The binding site on D-sedoheptulose 7-phosphate isomerase from Actinomycetes poses a problem of mixed chemistry. Small alanines and tryptophans offer nonpolar surface, but arginines, aspartates and exposed backbone lie alongside them, so a binder must cover the one while accommodating the other. The design examined here is a helical minibinder of 67 residues. All structures and binding outcomes described come from a structure prediction model, and none has been measured.

The target sequence is: MHPHLSQLSAALTAVDPDTPKIHAWGAALARVLRAGGRLLACGNGGSAAEAQHLTAELVGRFRADRRPYAAIPLHADTSTSTAIVNDFGAEELYARQVRAHGRPGDVLICLSTSGASKNVLAAVEVAREAGLATWALTGPAPNPLAGLCDDALAVPSDDPTTVQEVHLAVIHMLCDVIEAAEPGT

The starting binder sequence is: SDAEFVLYLSYALSNFQERARETGASPHDIRAAERALAQLEALADTSPDAAELAAEVREYLRVVKQQ

In silico complex, binder last:
């Protein structure tokens, strides 16, 4: 077996005990979205791709047809991103957008393999001030995001690419839970 | 489900309690606990688990607001 596949298999086994947390997050997010709230999602690099994967599944659909839910990937408006970095600095990239879009009771999900990305930590600080729930998908704990967010799922792998692959599995599990929570299907 | 949502709020309370022990309760955690209490009280008539958790959230709020 290729070493990467072995690492991924071990990491998937290690996060299986977090399944009840994933169900709990999905139930909470479904209630927020059905009530007209929104999801904000952020990460950098491969974690940004995963943030938009999650929001696309909610605005579009996952498996079954359903109404669209409000979800915003904070990296995706390139005009906004370049303006913020140029005028306010790179650390403000996501924080300023949380300030603009976040409302009390909304959810911020942040993805960071290190758990220490400065622009993500700044977004969480603003989200907490604004009354959003804050959830982190990270690599190994302890890390700054796991300590700061309301809750976190920390993948115990030293390989950032393995961490991101597990995060994508968690994203799909969240989508399953949210879809199963739809009334009247 | 309502049961899974109550489970979420129980995890949230556990995290609030841990932070209160380690660093003291933040204003943000207190506001989150107050929102959780309102949601649990709305479920209490049909969920014994929600009623029980609501009592635990009230005790958390009583303790941290004394500090």
């Amino acid at each position: 077996m290729h070493p990467h596949l072995s690492q991924l298999s071990a990491a998937l086994t290690a996060v299986d005990p977090d399944t009840p947390k994933i169900h709990a997050w999905g139930a909470a997010l479904a209630r927020v979205l059905r009530a007209g709230g929104r999801l904000l999602a952020c990460g950098n690099g491969g974690s940004a791709a995963e943030a938009q994967h999650l929001t696309a599944e909610l605005v579009g659909r996952f498996r079954a047809d359903r109404r669209p839910y409000a979800a915003i990937p904070l990296h995706a408006d390139t005009s906004t991103s370049t303006a913020i970095v140029n005028d306010f600095g790179a650390e403000e990239l996501y924080a300023r957008q949380v300030r603009a879009h976040g409302r009390p009771g909304d959810v911020l999900i942040c993805l960071s393999t290190s758990g220490a990305s400065k622009n993500v930590l700044a977004a969480v600080e603003v989200a907490r001030e604004a009354g959003l729930a804050t959830w982190a998908l990270t690599g190994p704990a302890p890390n700054p995001l796991a300590g700061l967010c309301d809750d976190a799922l920390a993948v115990p792998s030293d390989d950032p690419t393995t961490v991101q692959e597990v995060h994508l599995a968690v994203i799909h599990m969240l989508c399953d839970v949210i879809e199963a929570a739809e009334p009247g299907t | 489900s309502d049961a899974e949502f109550v489970l979420y709020l129980s995890y949230a309370l556990s995290n609030f309690q841990e932070r209160a022990r380690e660093t003291g309760a933040s204003p943000h955690d207190i506001r989150a606990a107050e929102r959780a209490l309102a949601q649990l009280e709305a479920l209490a008539d049909t969920s014994p688990d929600a009623a029980e958790l609501a009592a635990e959230v009230r005790e958390y709020l009583r303790v941290v607001k004394q500090q």

In the starting model, the binder's first helix lies against a target helix, where binder F5, Y8 and Y11 cover a stretch running from target K21 to R31. Farther along, binder N15 and R19 form hydrogen bonds with the target segment from C149 to D151. The binder's second helix reaches target R128 and G131. Each variant is compared with the template, meaning the best design so far, which is initially the starting binder.

The first mutation is H28->D, in the binder's second helix. H28 rests against target R128 and forms a hydrogen bond with its backbone. The mutant should bind the target far less avidly than the template. The model finds no reliable placement for it, so new contacts cannot be assigned. Loss of the backbone hydrogen bond may matter in this setting, since aspartate cannot donate one to a carbonyl. The template keeps H28.

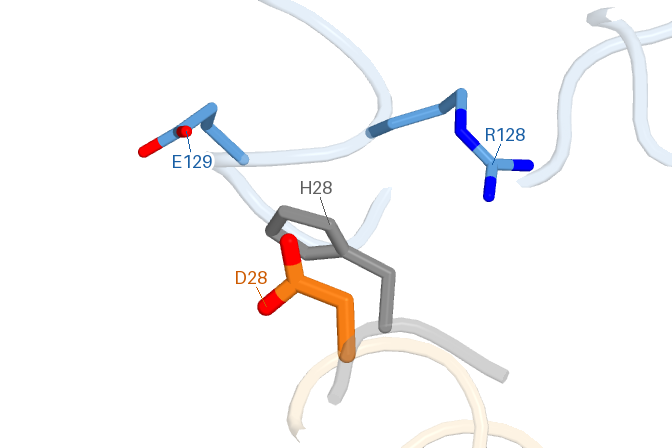
H28->D near target R128 and E129, with the variant laid onto the template's pose and the old side chain in gray, the new one in orange and target residues in blue. Only one of the repeated predictions is pictured each time, with dashes for its possible hydrogen bonds; the discussion ignores those that don't recur across predictions.

H28->R replaces the same histidine, and its contacts with target R128, with a long, positively charged side chain. Assuming the binder acquires this mutation, the complex is predicted to be much less stable. Again the binding pose is uncertain. Repulsion from target R128 is plausible, but because both charges fare badly in this template, loss of the histidine's own fit is the simpler inference. The mutation is dropped.

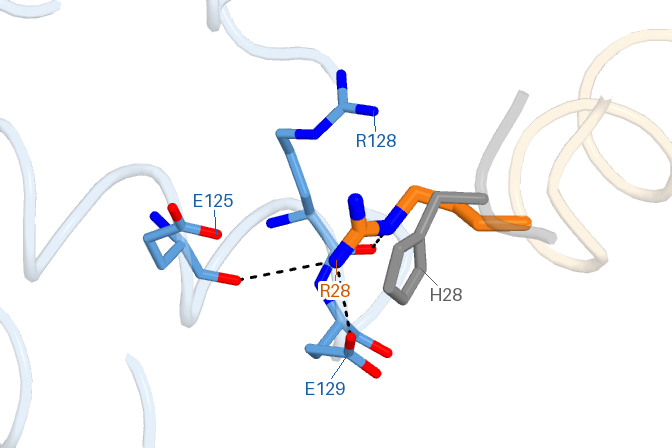
H28->R with target E125, R128 and E129.

D2->N and F5->E are introduced together near the start of the first helix. Binder D2 forms a salt bridge with target R31, and F5 lies against target A28 and R31. The binder carrying both is predicted to underperform the template by a wide margin, and it has no dependable pose. The pair removes the charge behind a salt bridge and puts a carboxylate in place of a nonpolar ring. Either could be costly, and this variant cannot separate them. Neither is kept.

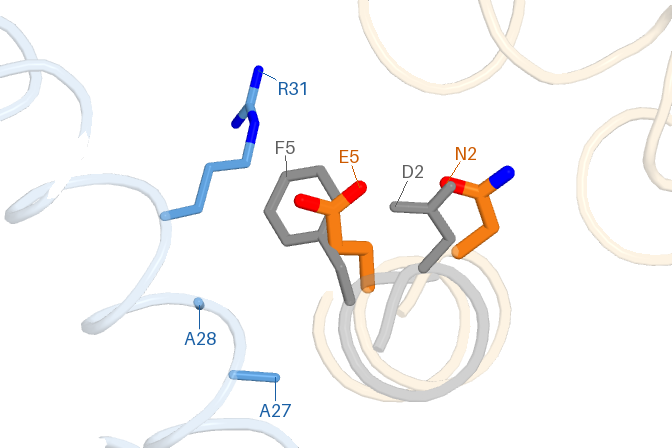
D2->N and F5->E with target A27, A28 and R31.

F5->L changes only the ring that covers target A28 and R31, and keeps the position hydrophobic. Following this mutation, the modelled complex is far less stable, with no well-defined arrangement of the two chains. Hydrophobicity alone therefore appears insufficient. A flat ring can cover both an alanine methyl group and the stem of an arginine, which the smaller, branched leucine may be unable to do. F5 stays.

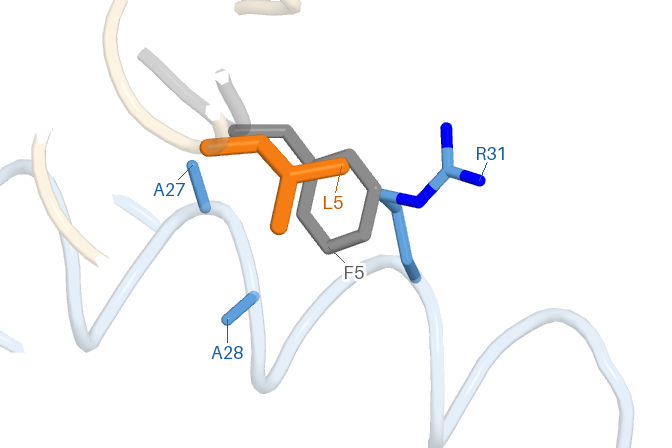
F5->L with target A27, A28 and R31.

The next variant converts two binder acids to amides, E4->Q and D29->N. E4 forms a hydrogen bond with target H23, while D29, in the second helix, sits close to the like charge of target D150. The pair is expected to weaken binding. The pose is too uncertain to show why. Neutralizing D29 should relieve some repulsion, but any such benefit seems outweighed, perhaps by a poorer bond to H23 or by less attraction to the target's arginines. Both mutations are discarded.

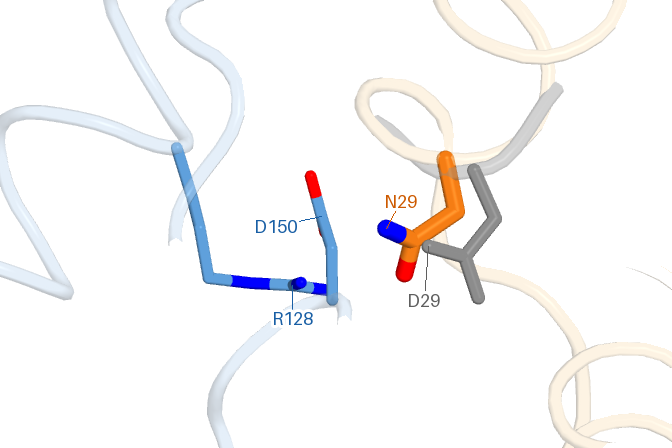
D29->N near target R128 and D150, with the variant laid onto the template's pose.

A51->R falls in the binder's third helix, where the alanine has no consistent contact with the target. In this variant, the predicted interaction is greatly strengthened. R51 makes no consistent contact either, but the first helix gains contacts: binder L7 meets target P20, F16 lies against target D150, and R19 forms a hydrogen bond with the backbone of target G147. The effect appears indirect, possibly through the stability or arrangement of the binder's helices, although the contacts do not establish a mechanism. This variant becomes the template.

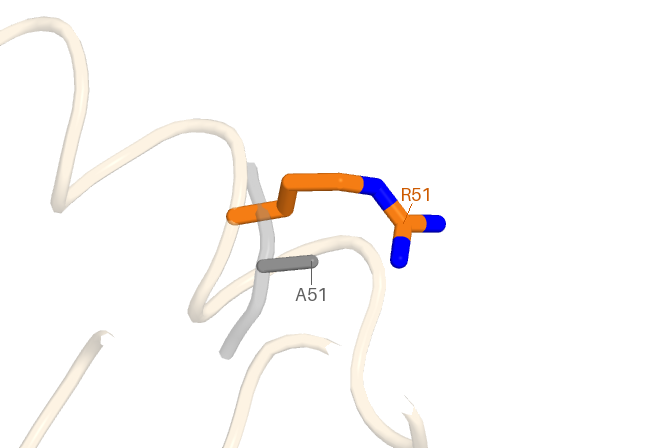
A51->R, with no target residue close enough to be drawn.

A12->L enlarges a residue in the middle of the first helix that only grazes target D150. The mutant should bind more avidly than the template. L12 now sits firmly against D150, and the likely benefit is that it fills space left open by alanine. Although D150 is charged, its backbone and methylene group offer surface for packing, and leucine suits a helix well. The mutation is carried forward alongside A51->R.

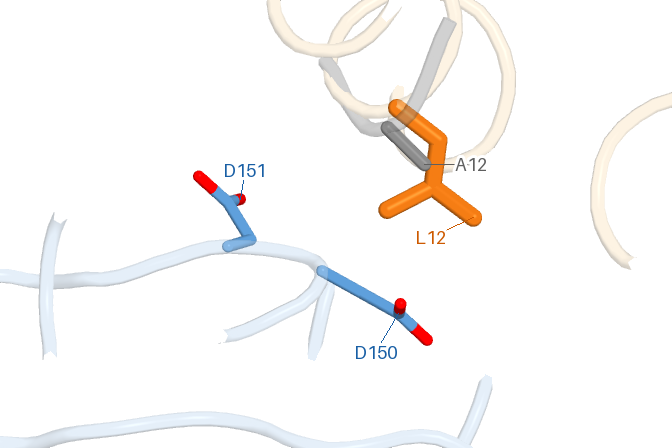
A12->L with target D150 and D151.

H28->D is now combined with A36->V, both in the second helix. In the current template, H28 still rests against target R128 but no longer bonds to its backbone, and A36 has no lasting target contact. Assuming the binder acquires both mutations, the complex is predicted to be more stable. D28 keeps the contact with R128, while V36 stays off the interface. Binder R19 gains packing against target G147, and D29 loses its unfavorable proximity to D150, forming a salt bridge with R128 in this model. The contact of binder L7 with P20 and a hydrogen bond from binder S26 to R128 are lost.

Neither mutation can be credited alone. The contrast with the earlier H28->D variant suggests that context matters: the histidine may be easier to replace once its hydrogen bond is gone, or the other mutations may compensate. Both enter the template.

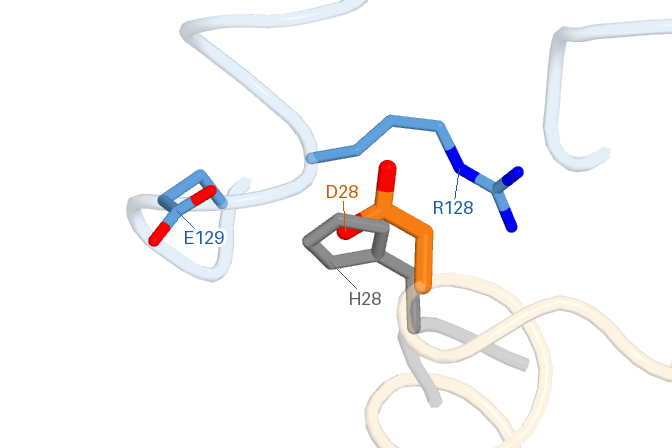
H28->D with target R128 and E129.

Y8->I alters a first-helix residue that packs against target A24, W25, A28 and W135 and also forms a hydrogen bond with W135. The binder carrying it is predicted to fall far short of the template, and the model cannot settle on a pose. Isoleucine lacks the reach, the flat face and the hydroxyl group of tyrosine, so it probably neither fills this nonpolar patch nor replaces the hydrogen bond. Y8 is retained.

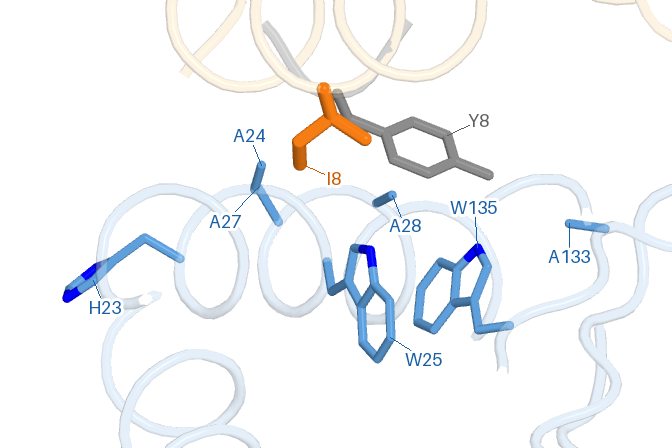
Y8->I near target A24, W25, A28 and W135, with the variant laid onto the template's pose.

L12->P places proline where leucine lies against target D150. Following this mutation, the computed complex is less stable. P12 still touches D150, but neighboring contacts shift. Binder E4 gains packing against target A27, and Y11 forms a hydrogen bond with the backbone of target K21 while losing its contact with A24. Proline is smaller than leucine and lacks the amide hydrogen needed within a helix, so it may distort the segment that presents these side chains. The template is unchanged.

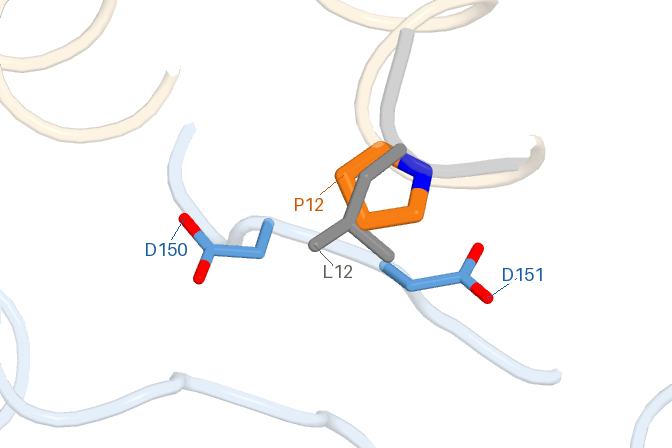
L12->P with target D150 and D151.

L12->R replaces the same leucine with a side chain opposite in charge to its partner, target D150. The mutation is expected to weaken binding greatly. R12 does pack against D150 and form a salt bridge with it; binder R19 also pairs with D150, and E4 gains packing against target H23. However, binder N15 loses its hydrogen bond to target D151, F16 loses contact with D150, and R19 loses its bond to the backbone of G147. The new ion pairs apparently fail to make up for the arrangement they displace. Leucine remains.

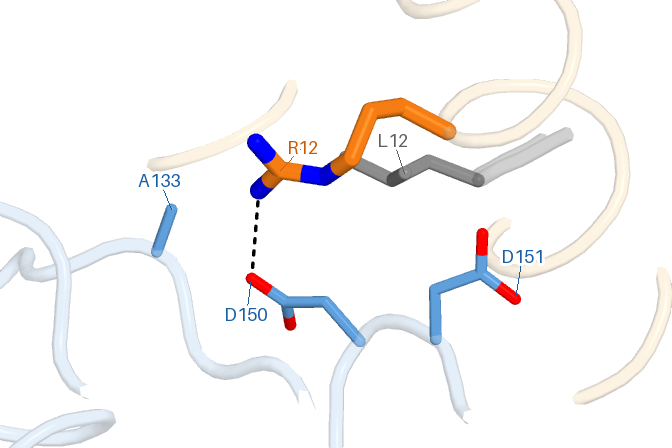
L12->R with target A133, D150 and D151.

S1->H changes the binder's N-terminal residue, which just brushes target A27. In this variant, the modelled interaction is preserved at about the same strength. H1 has no persistent contact with the target, consistent with a loose chain end that contributes little. With no clear gain, the template keeps serine.

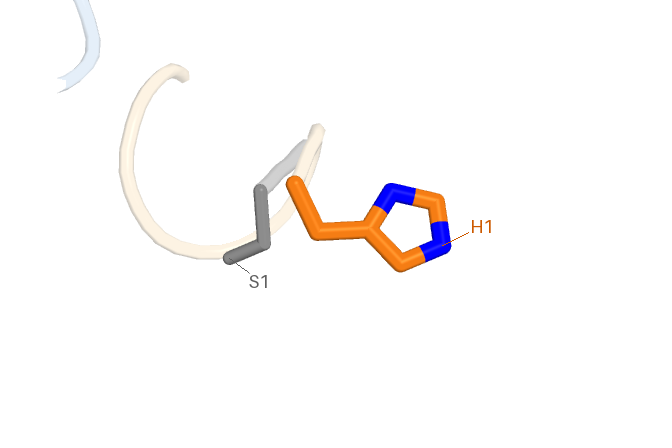
S1->H, with no target residue near enough to be drawn.

D29->L and A32->P are made together in the second helix. Binder D29 forms the salt bridge with target R128, and A32 lightly touches target R128 and D150. The double mutant should bind far less avidly than the template, and no trustworthy pose emerges. Leucine cannot maintain the ion pair, and proline is likely to disrupt the helix, but their separate contributions are unknown. Neither is adopted.

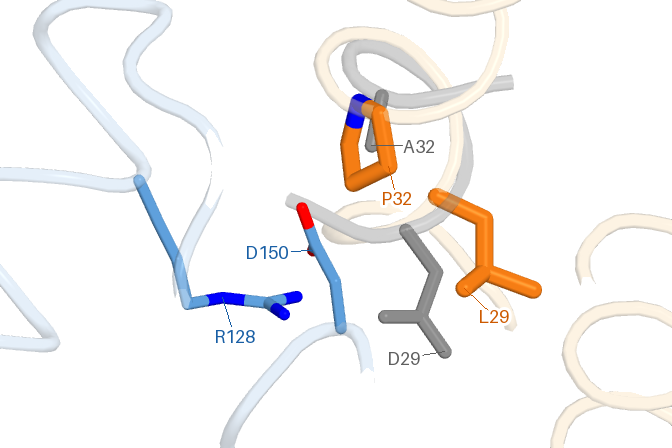
D29->L and A32->P with target R128 and D150.

R35->E reverses the charge of a second-helix residue that lies against G131 in a target loop. Assuming the binder acquires it, the complex is predicted to be less stable. E35 has no sustained target contact, and binder F16 also loses its packing against D150. Glutamate is shorter than arginine and may simply not reach the loop, and its negative charge is poorly suited to exposed backbone carbonyls. R35 is kept.

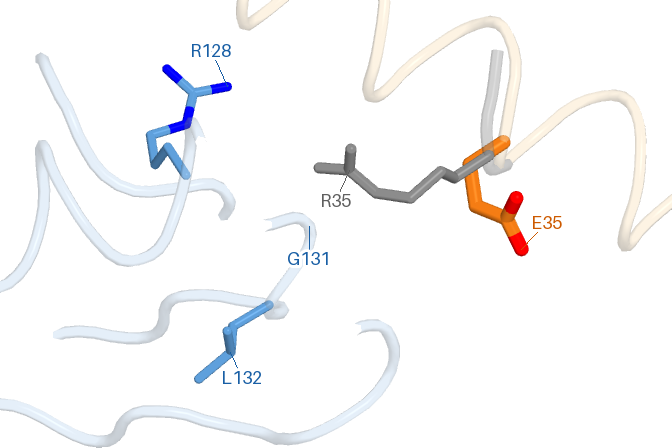
R35->E with target R128, G131 and L132.

D28->N removes the charge from the binder residue resting against target R128 while keeping nearly the same shape. The binder carrying it is predicted to roughly match the template. N28 still packs against R128, and binder R19 exchanges its packing on target G147 for a hydrogen bond to the backbone of A146. A negative charge at position 28 thus seems unnecessary in this setting, which argues against crediting the earlier paired gain to attraction between D28 and R128. The template retains D28.

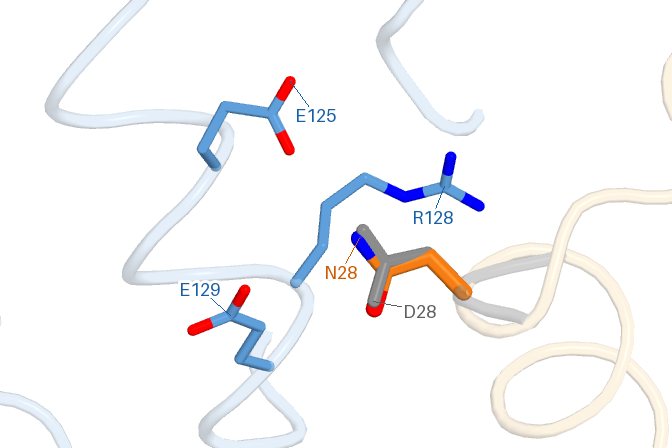
D28->N with target E125, R128 and E129.

F5->E is tested on its own in the current template, where the ring still covers target A28 and R31. Following the mutation, the modelled complex is much less stable. E5 packs against R31 and forms a salt bridge with it, but no longer touches A28. Binder E4 gains a contact with target A27, while F16 loses its contact with D150. Taken with the leucine variant, this suggests that the position needs the broad surface of the ring, for which an ion pair is a poor substitute. The mutation is not retained.

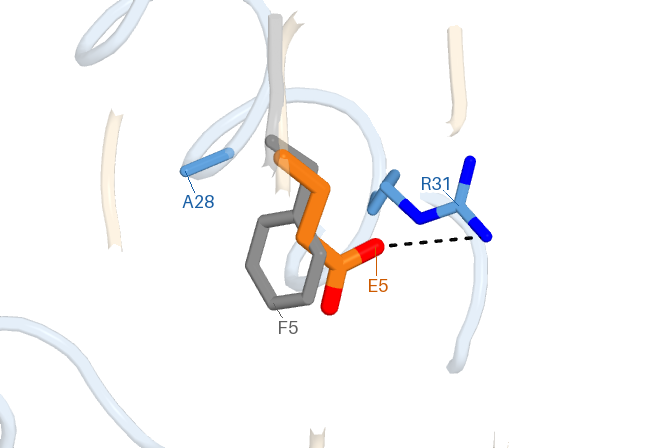
F5->E with target A28 and R31.

The best design overall carries A12->L, H28->D, A36->V and A51->R. It is predicted to bind far better than the starting binder, and its interface is modelled with confidence.

Its sequence is: SDAEFVLYLSYLLSNFQERARETGASPDDIRAAERVLAQLEALADTSPDARELAAEVREYLRVVKQQ

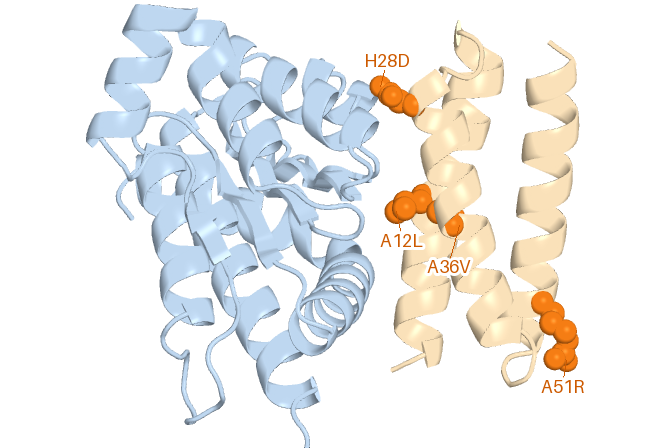
The whole final complex, with the target in pale blue, the binder in pale orange and the side chains that differ from the start as orange spheres.

For this target, the predictions favor a helix that presents aromatic side chains to the nonpolar patch: phenylalanine at binder position 5 over target A28 and R31, and tyrosine at position 8 against A24, W25, A28 and W135. Beside target D150, leucine at position 12 is preferred to alanine, proline or arginine. The best model also keeps binder Y11 against K21 and A24, F16 against D150, and the hydrogen bonds of N15 and R19 to the target segment from G147 to D151, although these positions are never mutated.

At the edges, the favored design pairs binder D2 and D29 with target R31 and R128, respectively, though neither acid is tested alone, and keeps the long R35 against G131. Position 28 accepts aspartate or asparagine in the improved template, but its preference depends on context. Arginine at position 51 is favored despite lying outside the interface. The predictions argue against replacing the rings at positions 5 and 8 with smaller aliphatic groups, placing proline within the contacting helices, and adding salt bridges at the expense of existing packing and hydrogen bonds.